User: A tryptophan sits on a strand at this site on methylmalonyl-CoA epimerase from the Terrabacteria group. How does the starting minibinder meet it?

Target: MEPLIRYPIFQHAWFVEDLEETCRCWHKAVGAGPFFIHRNHVTDTHTYRGEPFLTPLHYAFGYYGPTQVQFIQQRDHAPSIYRDMFGPGEEGFHHVAMLVPDAKVKAEAARFEAAGYPVVSDLWSHADVAYVDTRELIGCYLELHGDNDEIRGVFAPWIEAHETWDGQTEPLRFYGD

Starting binder: MEDREEFAEVIREALEEAAELDTPEDRLRLIMEIAGDRYEVELARRGGKFRVVRISRLRDKKR

This is the structural model for those sequences.
Amino acid sequence: MEPLIRYPIFQHAWFVEDLEETCRCWHKAVGAGPFFIHRNHVTDTHTYRGEPFLTPLHYAFGYYGPTQVQFIQQRDHAPSIYRDMFGPGEEGFHHVAMLVPDAKVKAEAARFEAAGYPVVSDLWSHADVAYVDTRELIGCYLELHGDNDEIRGVFAPWIEAHETWDGQTEPLRFYGD
Amino acid sequence: MEDREEFAEVIREALEEAAELDTPEDRLRLIMEIAGDRYEVELARRGGKFRVVRISRLRDKKR
């Protein structure tokens, strides 16, 4: 029997109320970082339950050893995969992500749907991304993130920053300043 | 105006501008001003049409 989850997990992600404070706490607590902060992430390809999703999301990405850590902040109450789990003032672990060959993301998403785990949200941003409601299977959402050279080029500077970092200097780094 | 409405307007204007440019490029970066805020919009071509892949609201510098 082929395992349902069969690609490497590369990311752990938390939904948070204060993006920058969370990054500082993780830096202090476990030495994660530096964190790269992207505010107001919106794409015209993003859907939630088949409807356009235009709520801006605020992200931070950093590394703890080989593991990518993501924090997500949503400032409004629009329905989303995050509001499926967290009401006002609530925070917590939201999903793990797999790197899936980009050309296979849609087929892999269909394989989860056939197994009874719905694709709740998807988007395209240089690679296909789908979010599967796997809460009854593994206790969290599952992100299927496309893998291609462009996305590896996005991650590479974050990885190098972590690997060459003194662990102290400039733990938060901002895009769009 | 709600942020969703403002971002929807940014997307609409950026896609209209990209279509009018008739460019051979596969990637565009546009600076848009909507409702007094400035935005950097990154677009990439998928299936012959531009799609918005990222929007960043640009911070104002202190006067």

Reply: All structures and outcomes here are computed, not measured. The binder's second and third strands lie against that tryptophan, target Trp124, while its first helix rests on target loops around Val42 and Pro56. The starting design is the current lead, and edits carry forward only when a variant outranks the lead.

User: What does R45K do?

Reply: It ranks about the same. Arginine and lysine are both positive, and either only grazes target Trp124 from the second strand.

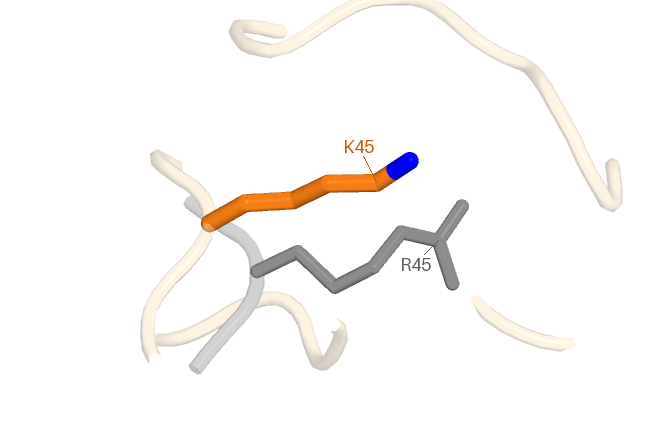
R45K is shown with the old side chain gray and the new orange; target residues, otherwise blue, are too distant to appear. Each close-up shows one of several predicted models, with close polar atoms joined by dashes; the discussion ignores those that don't recur across predictions.

User: And E42K?

Reply: The ranking holds steady. This second-strand glutamate gives up a hydrogen bond to target His126. New contacts, including a salt bridge from binder Arg4 to target Asp76, may compensate.

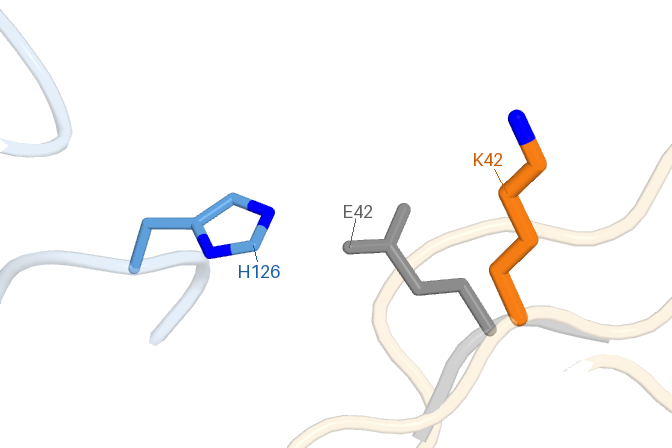
E42K is shown beside target His126.

User: How does R46P fare?

Reply: It ranks worse. Binder Arg46 lies against target Trp124 and pairs with Asp128, despite the nearby positive Lys106. The variant cannot be placed reliably; proline, lacking a backbone amide hydrogen, may disrupt the second strand.

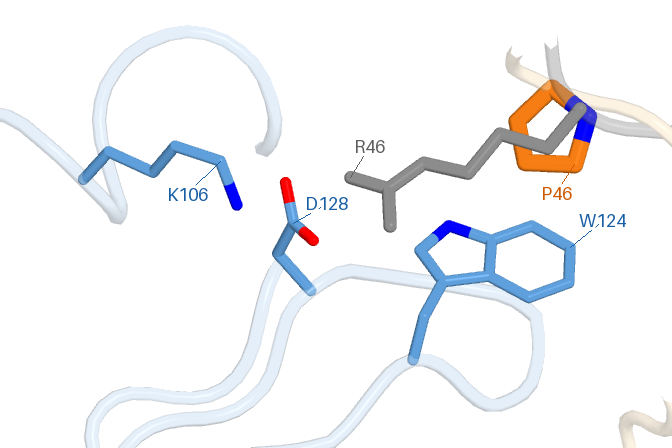
R46P is shown with target Lys106, Trp124 and Asp128.

User: What about F7Y?

Reply: It ranks level with the current lead. The first-helix ring still covers target Asn40, Val42 and Pro56, and an added hydrogen bond to Asn40 brings no evident benefit.

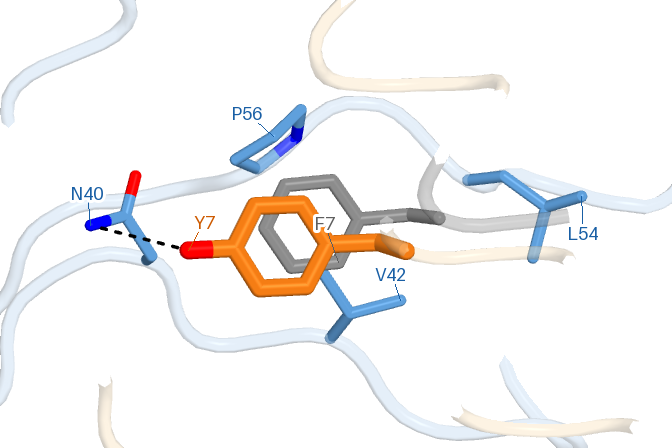
F7Y appears among target Asn40, Val42, Leu54 and Pro56.

User: Does R54K matter?

Reply: The rank is essentially unchanged. On the third strand, arginine skims target His41 and Val42, whereas lysine hydrogen-bonds to His38. Both offer a long, positive side chain.

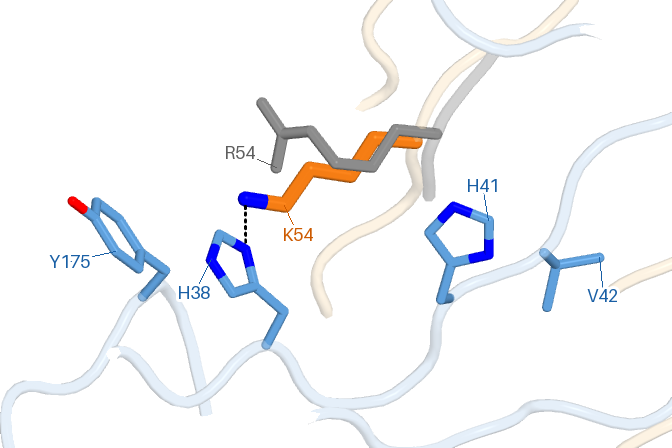
R54K appears with target His38, His41, Val42 and Tyr175.

User: What of the trial combining I11Y, E42T and L58F?

Reply: This is expected to be a weaker binder, and its placement is uncertain. Previously, binder Ile11 met target Asp44, Glu42 bonded to target His126, and Leu58 brushed target Gly176. The larger rings may crowd the interface, but no edit can be singled out.

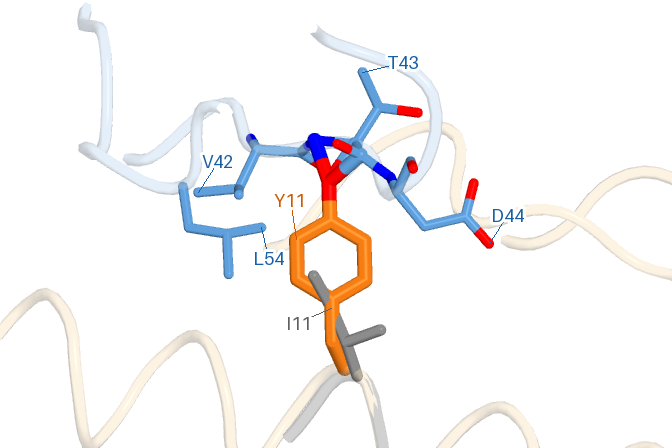
I11Y is shown near target Val42, Thr43, Asp44 and Leu54.

User: And S56E?

Reply: It ranks about the same. The third-strand serine has no lasting target contact, and glutamate reaches only the fringes of target Arg39, Tyr175 and Gly176.

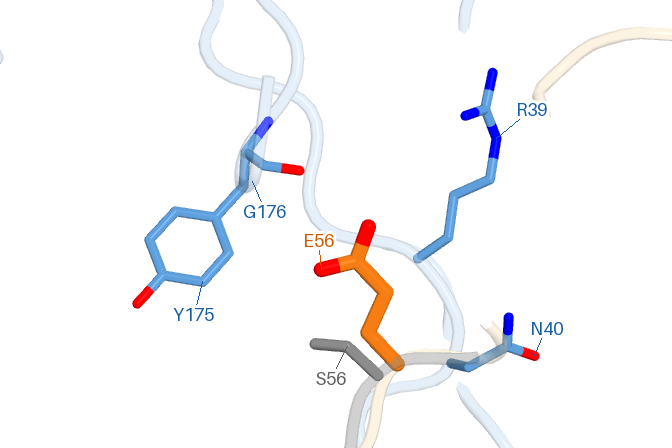
S56E appears with target Arg39, Asn40, Tyr175 and Gly176.

User: What happens with R4Q?

Reply: The ranking hardly moves. The first-helix arginine rests on target Leu54, while glutamine just skims Leu54 and Thr55, suggesting this packing is dispensable.

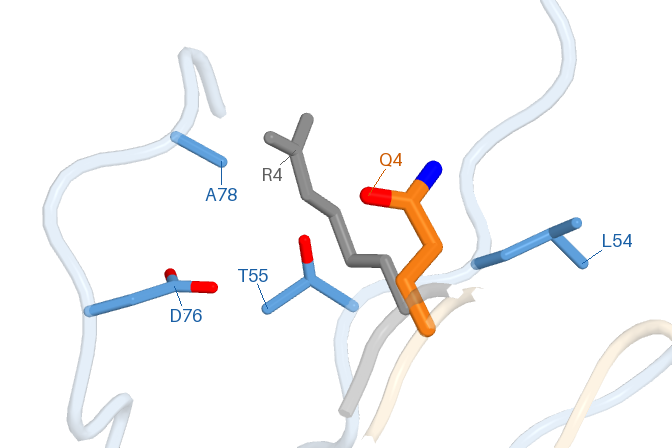
R4Q is shown with target Leu54, Thr55, Asp76 and Ala78.

User: How about R4V, V52R and V53N together?

Reply: They rank worse, with no dependable bound arrangement. Besides Arg4, they replace two third-strand valines: Val52, which meets target Thr43 and Asp44, and Val53, which covers target Trp124, Ser125 and His126. Polar replacements may unsettle that strand, though their effects are not separated.

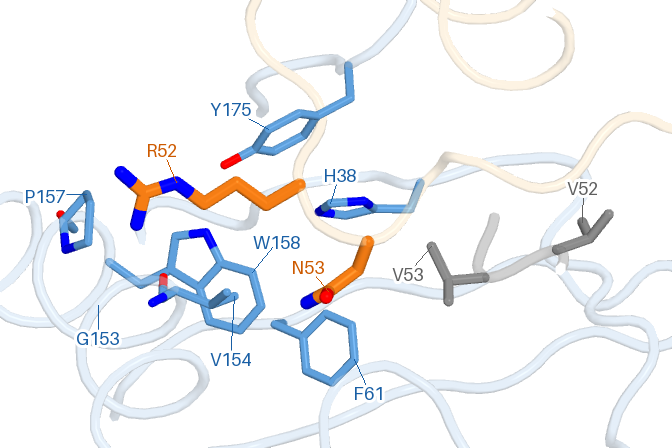
V53N and V52R are laid onto the earlier pose, with target residues including His38, Phe61, Trp158 and Tyr175.

User: And V52Y alone?

Reply: A weaker binder is expected. Binder Val52 lies against target Asp44, and its backbone bonds to Thr43 and Asp44. Tyrosine leaves the docking uncertain, perhaps because the position needs a compact side chain.

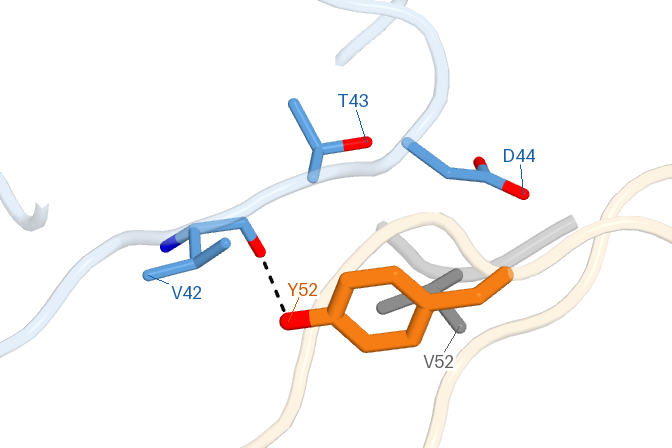
V52Y appears beside target Val42, Thr43 and Asp44.

User: What do R46A, R51K and V53L do?

Reply: Together they rank about the same. Salt bridges to target Asp128 and Asp44 disappear, but binder Ala46 and Leu53 still meet target Trp124, and binder Lys51 keeps target Thr45. This suggests that R46P suffers from proline itself more than from lost charge.

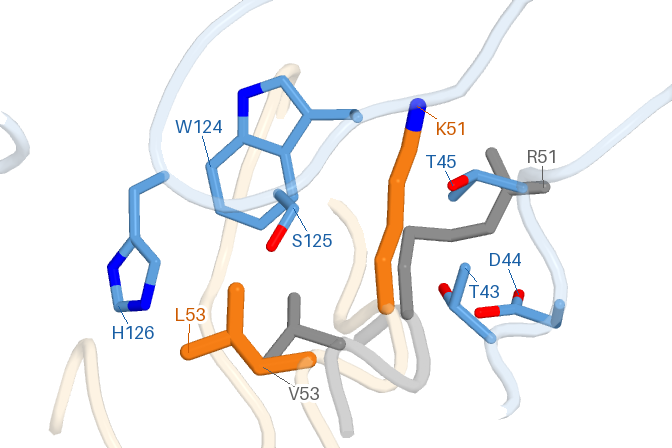
V53L and R51K appear with target residues including Asp44, Thr45 and Trp124.

User: And D3G?

Reply: It ties roughly with the current lead. Glycine drops the first-helix aspartate's contact with target Pro56, which seems to contribute little.

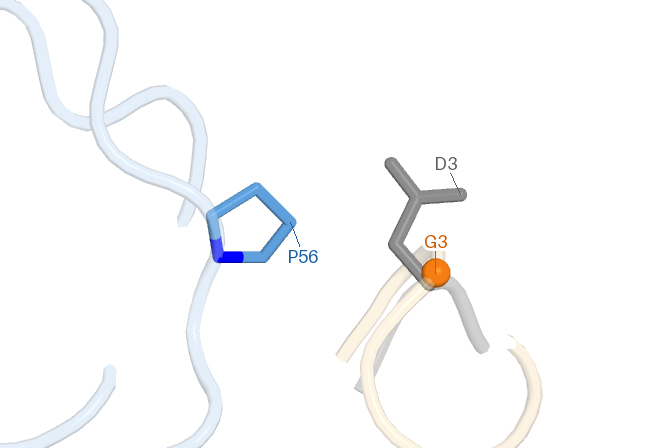
D3G is shown beside target Pro56.

User: How does S56L fare?

Reply: It ranks better and becomes the current lead. Where serine has no stable partner, leucine settles against target Gly176. Since glutamate makes no difference here, nonpolar bulk probably matters more than length alone.

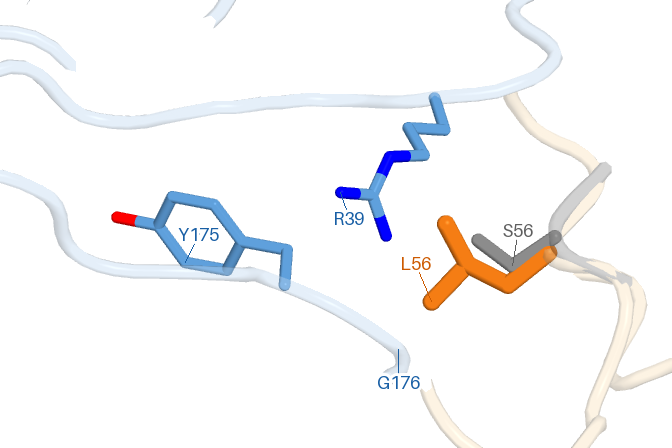
S56L appears with target Arg39, Tyr175 and Gly176.

User: What about V53A?

Reply: It ranks worse, and the binder's position becomes unclear. Valine spans target Trp124, Ser125 and His126, so losing two methyl groups may leave too little packing in this design.

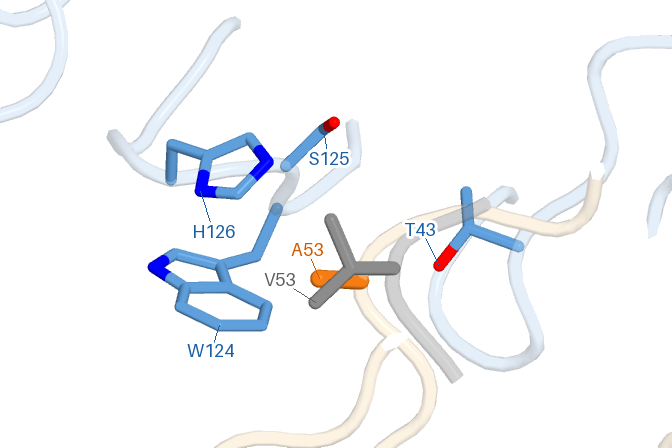
V53A is shown with target Thr43, Trp124, Ser125 and His126.

User: And D3E, R46P and K61A together?

Reply: The variant is expected to be a weaker binder, with no trustworthy placement. Beforehand, binder Asp3 meets target Pro56, Arg46 meets target Trp124 and Asp128, and the loop residue Lys61 has no regular partner. Proline is the likeliest cause, since it also hurts alone.

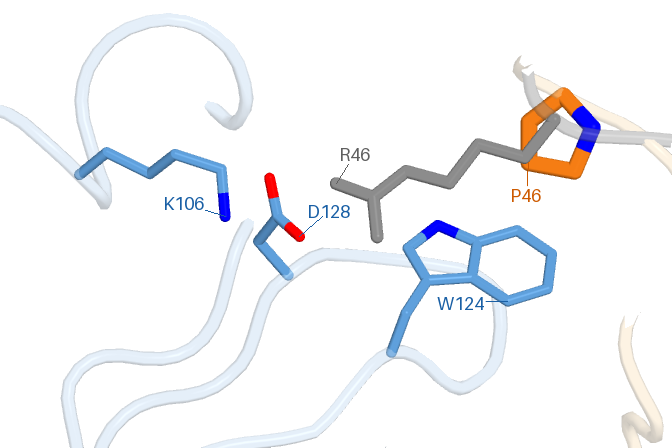
R46P appears beside target Lys106, Trp124 and Asp128.

User: What does K61Q do?

Reply: It ranks better and joins S56L in the current lead. Unlike lysine, glutamine hydrogen-bonds to the backbone of target Arg39 and lies against Tyr175. The backbones of binder Asp60 and Lys62 also bond to that arginine. Removing a positive charge may ease the loop's approach.

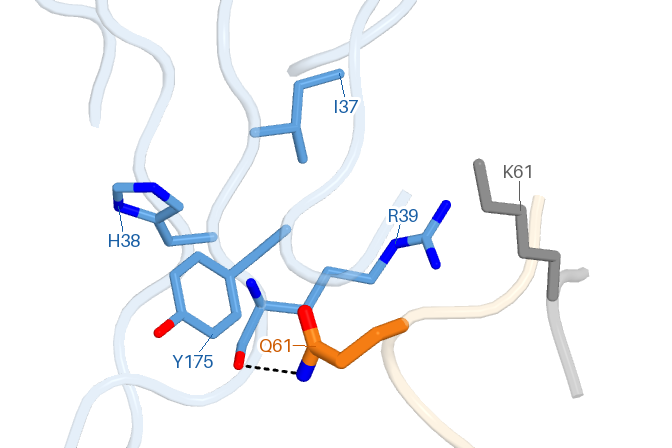
K61Q appears with target Ile37, His38, Arg39 and Tyr175, the old binder laid onto the new pose.

User: And R54S?

Reply: This one ranks worse. Arginine only brushes target Val42, His126 and Tyr175, but serine loses even that, and hydrogen bonds to target Asp44 and Arg39 vanish elsewhere. Given that lysine is tolerated earlier, a long, positive side chain may help seat the strand.

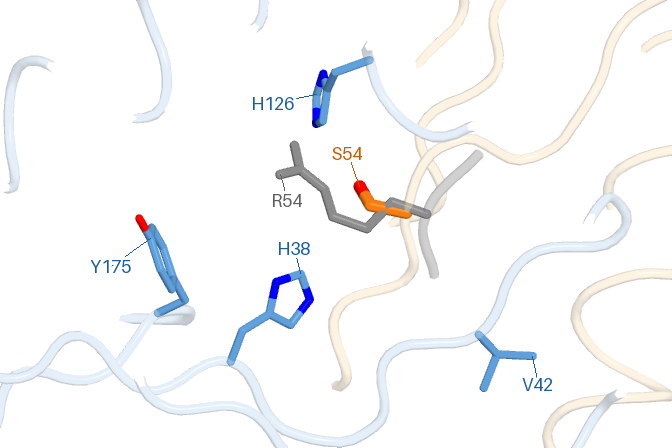
R54S is shown with target His38, Val42, His126 and Tyr175.

User: How does V53A fare on the current lead?

Reply: It ranks far worse. Alanine still touches target Trp124 and bonds through its backbone to Ser125, but loses valine's packing on Ser125. Binder Arg51 and Val52 also lose hydrogen bonds to the backbone of target Asp44, suggesting a loosened strand.

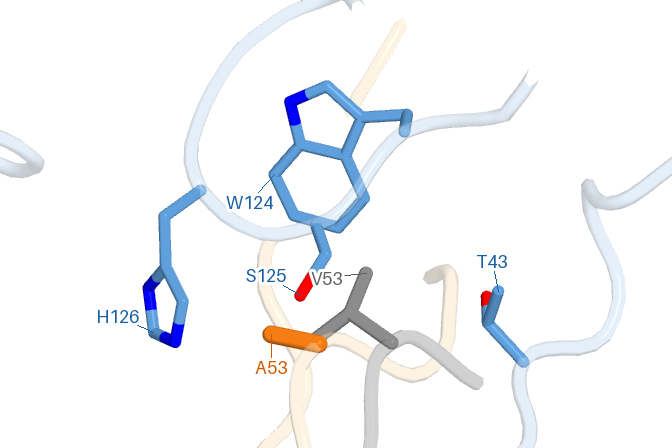
V53A appears among target Thr43, Trp124, Ser125 and His126.

User: What about A44G, V53A and R57L together?

Reply: This is expected to be a far stronger binder, and it becomes the current lead. On the second strand, Gly44 mostly gives up alanine's contact with target Trp124, while binder Ala53 keeps touching that ring. Where binder Arg57 grazes target Asn40, Leu57 lies against target Arg39 and pairs with its backbone. Binder Glu42 gains a bond to target His126 and Leu56 reaches target His41, although binder Asp60 and Gln61 lose hydrogen bonds.

Because V53A alone hurts, its companions evidently change the setting. The smaller residues may let the sheet resettle as Leu57 extends its pairing, but no single edit can take the credit.

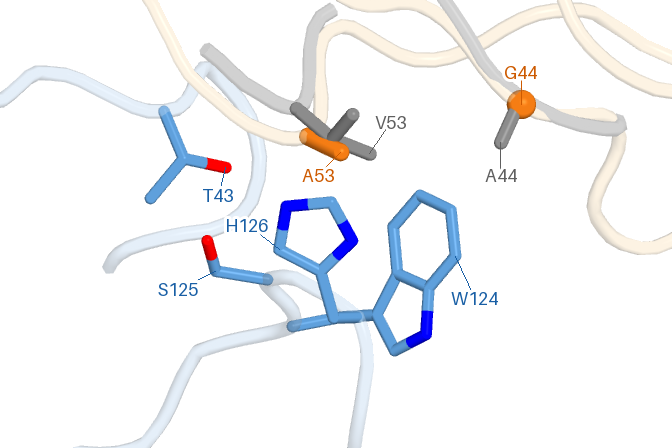
V53A and A44G are shown with target Thr43, Trp124, Ser125 and His126.

User: Which design is best overall?

Reply: The one carrying A44G, V53A, S56L, R57L and K61Q, which ranks far better than the start and has a confidently predicted interface.

Its sequence: MEDREEFAEVIREALEEAAELDTPEDRLRLIMEIAGDRYEVELGRRGGKFRVARILLLRDQKR

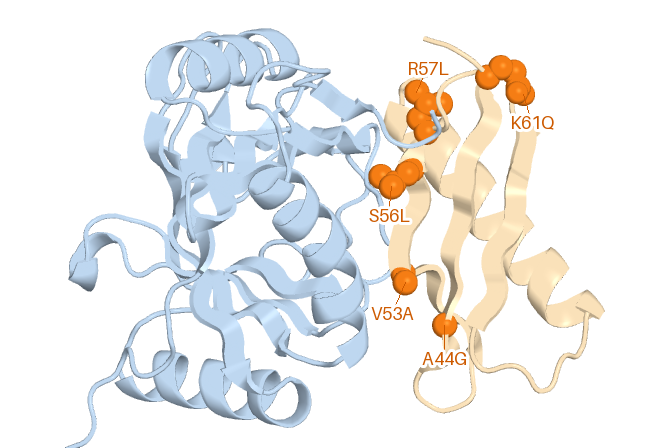
The whole complex shows the target pale blue, the binder pale orange and the changed side chains as orange spheres.

User: What does this target want from a binder?

Reply: The predictions favor a third strand whose backbone pairs with target Arg39, Val42 and Asp44, through binder Leu57, Ile55 and Val52. They favor compact valine at binder position 52, a long, positive residue at 54, and leucine at 56, which ends up against target His38, His41 and Tyr175. Neutral glutamine is preferred to lysine at 61, although its hydrogen bond does not persist.

Binder Arg46 and Ala53 cover target Trp124, and either phenylalanine or tyrosine at binder position 7 suits target Val42 and Pro56. The salt bridges from binder positions 46 and 51 appear less important. The predictions argue against proline at 46, tyrosine at 52, serine at 54, and alanine at 53 as a lone edit; here it succeeds only alongside Gly44 and Leu57.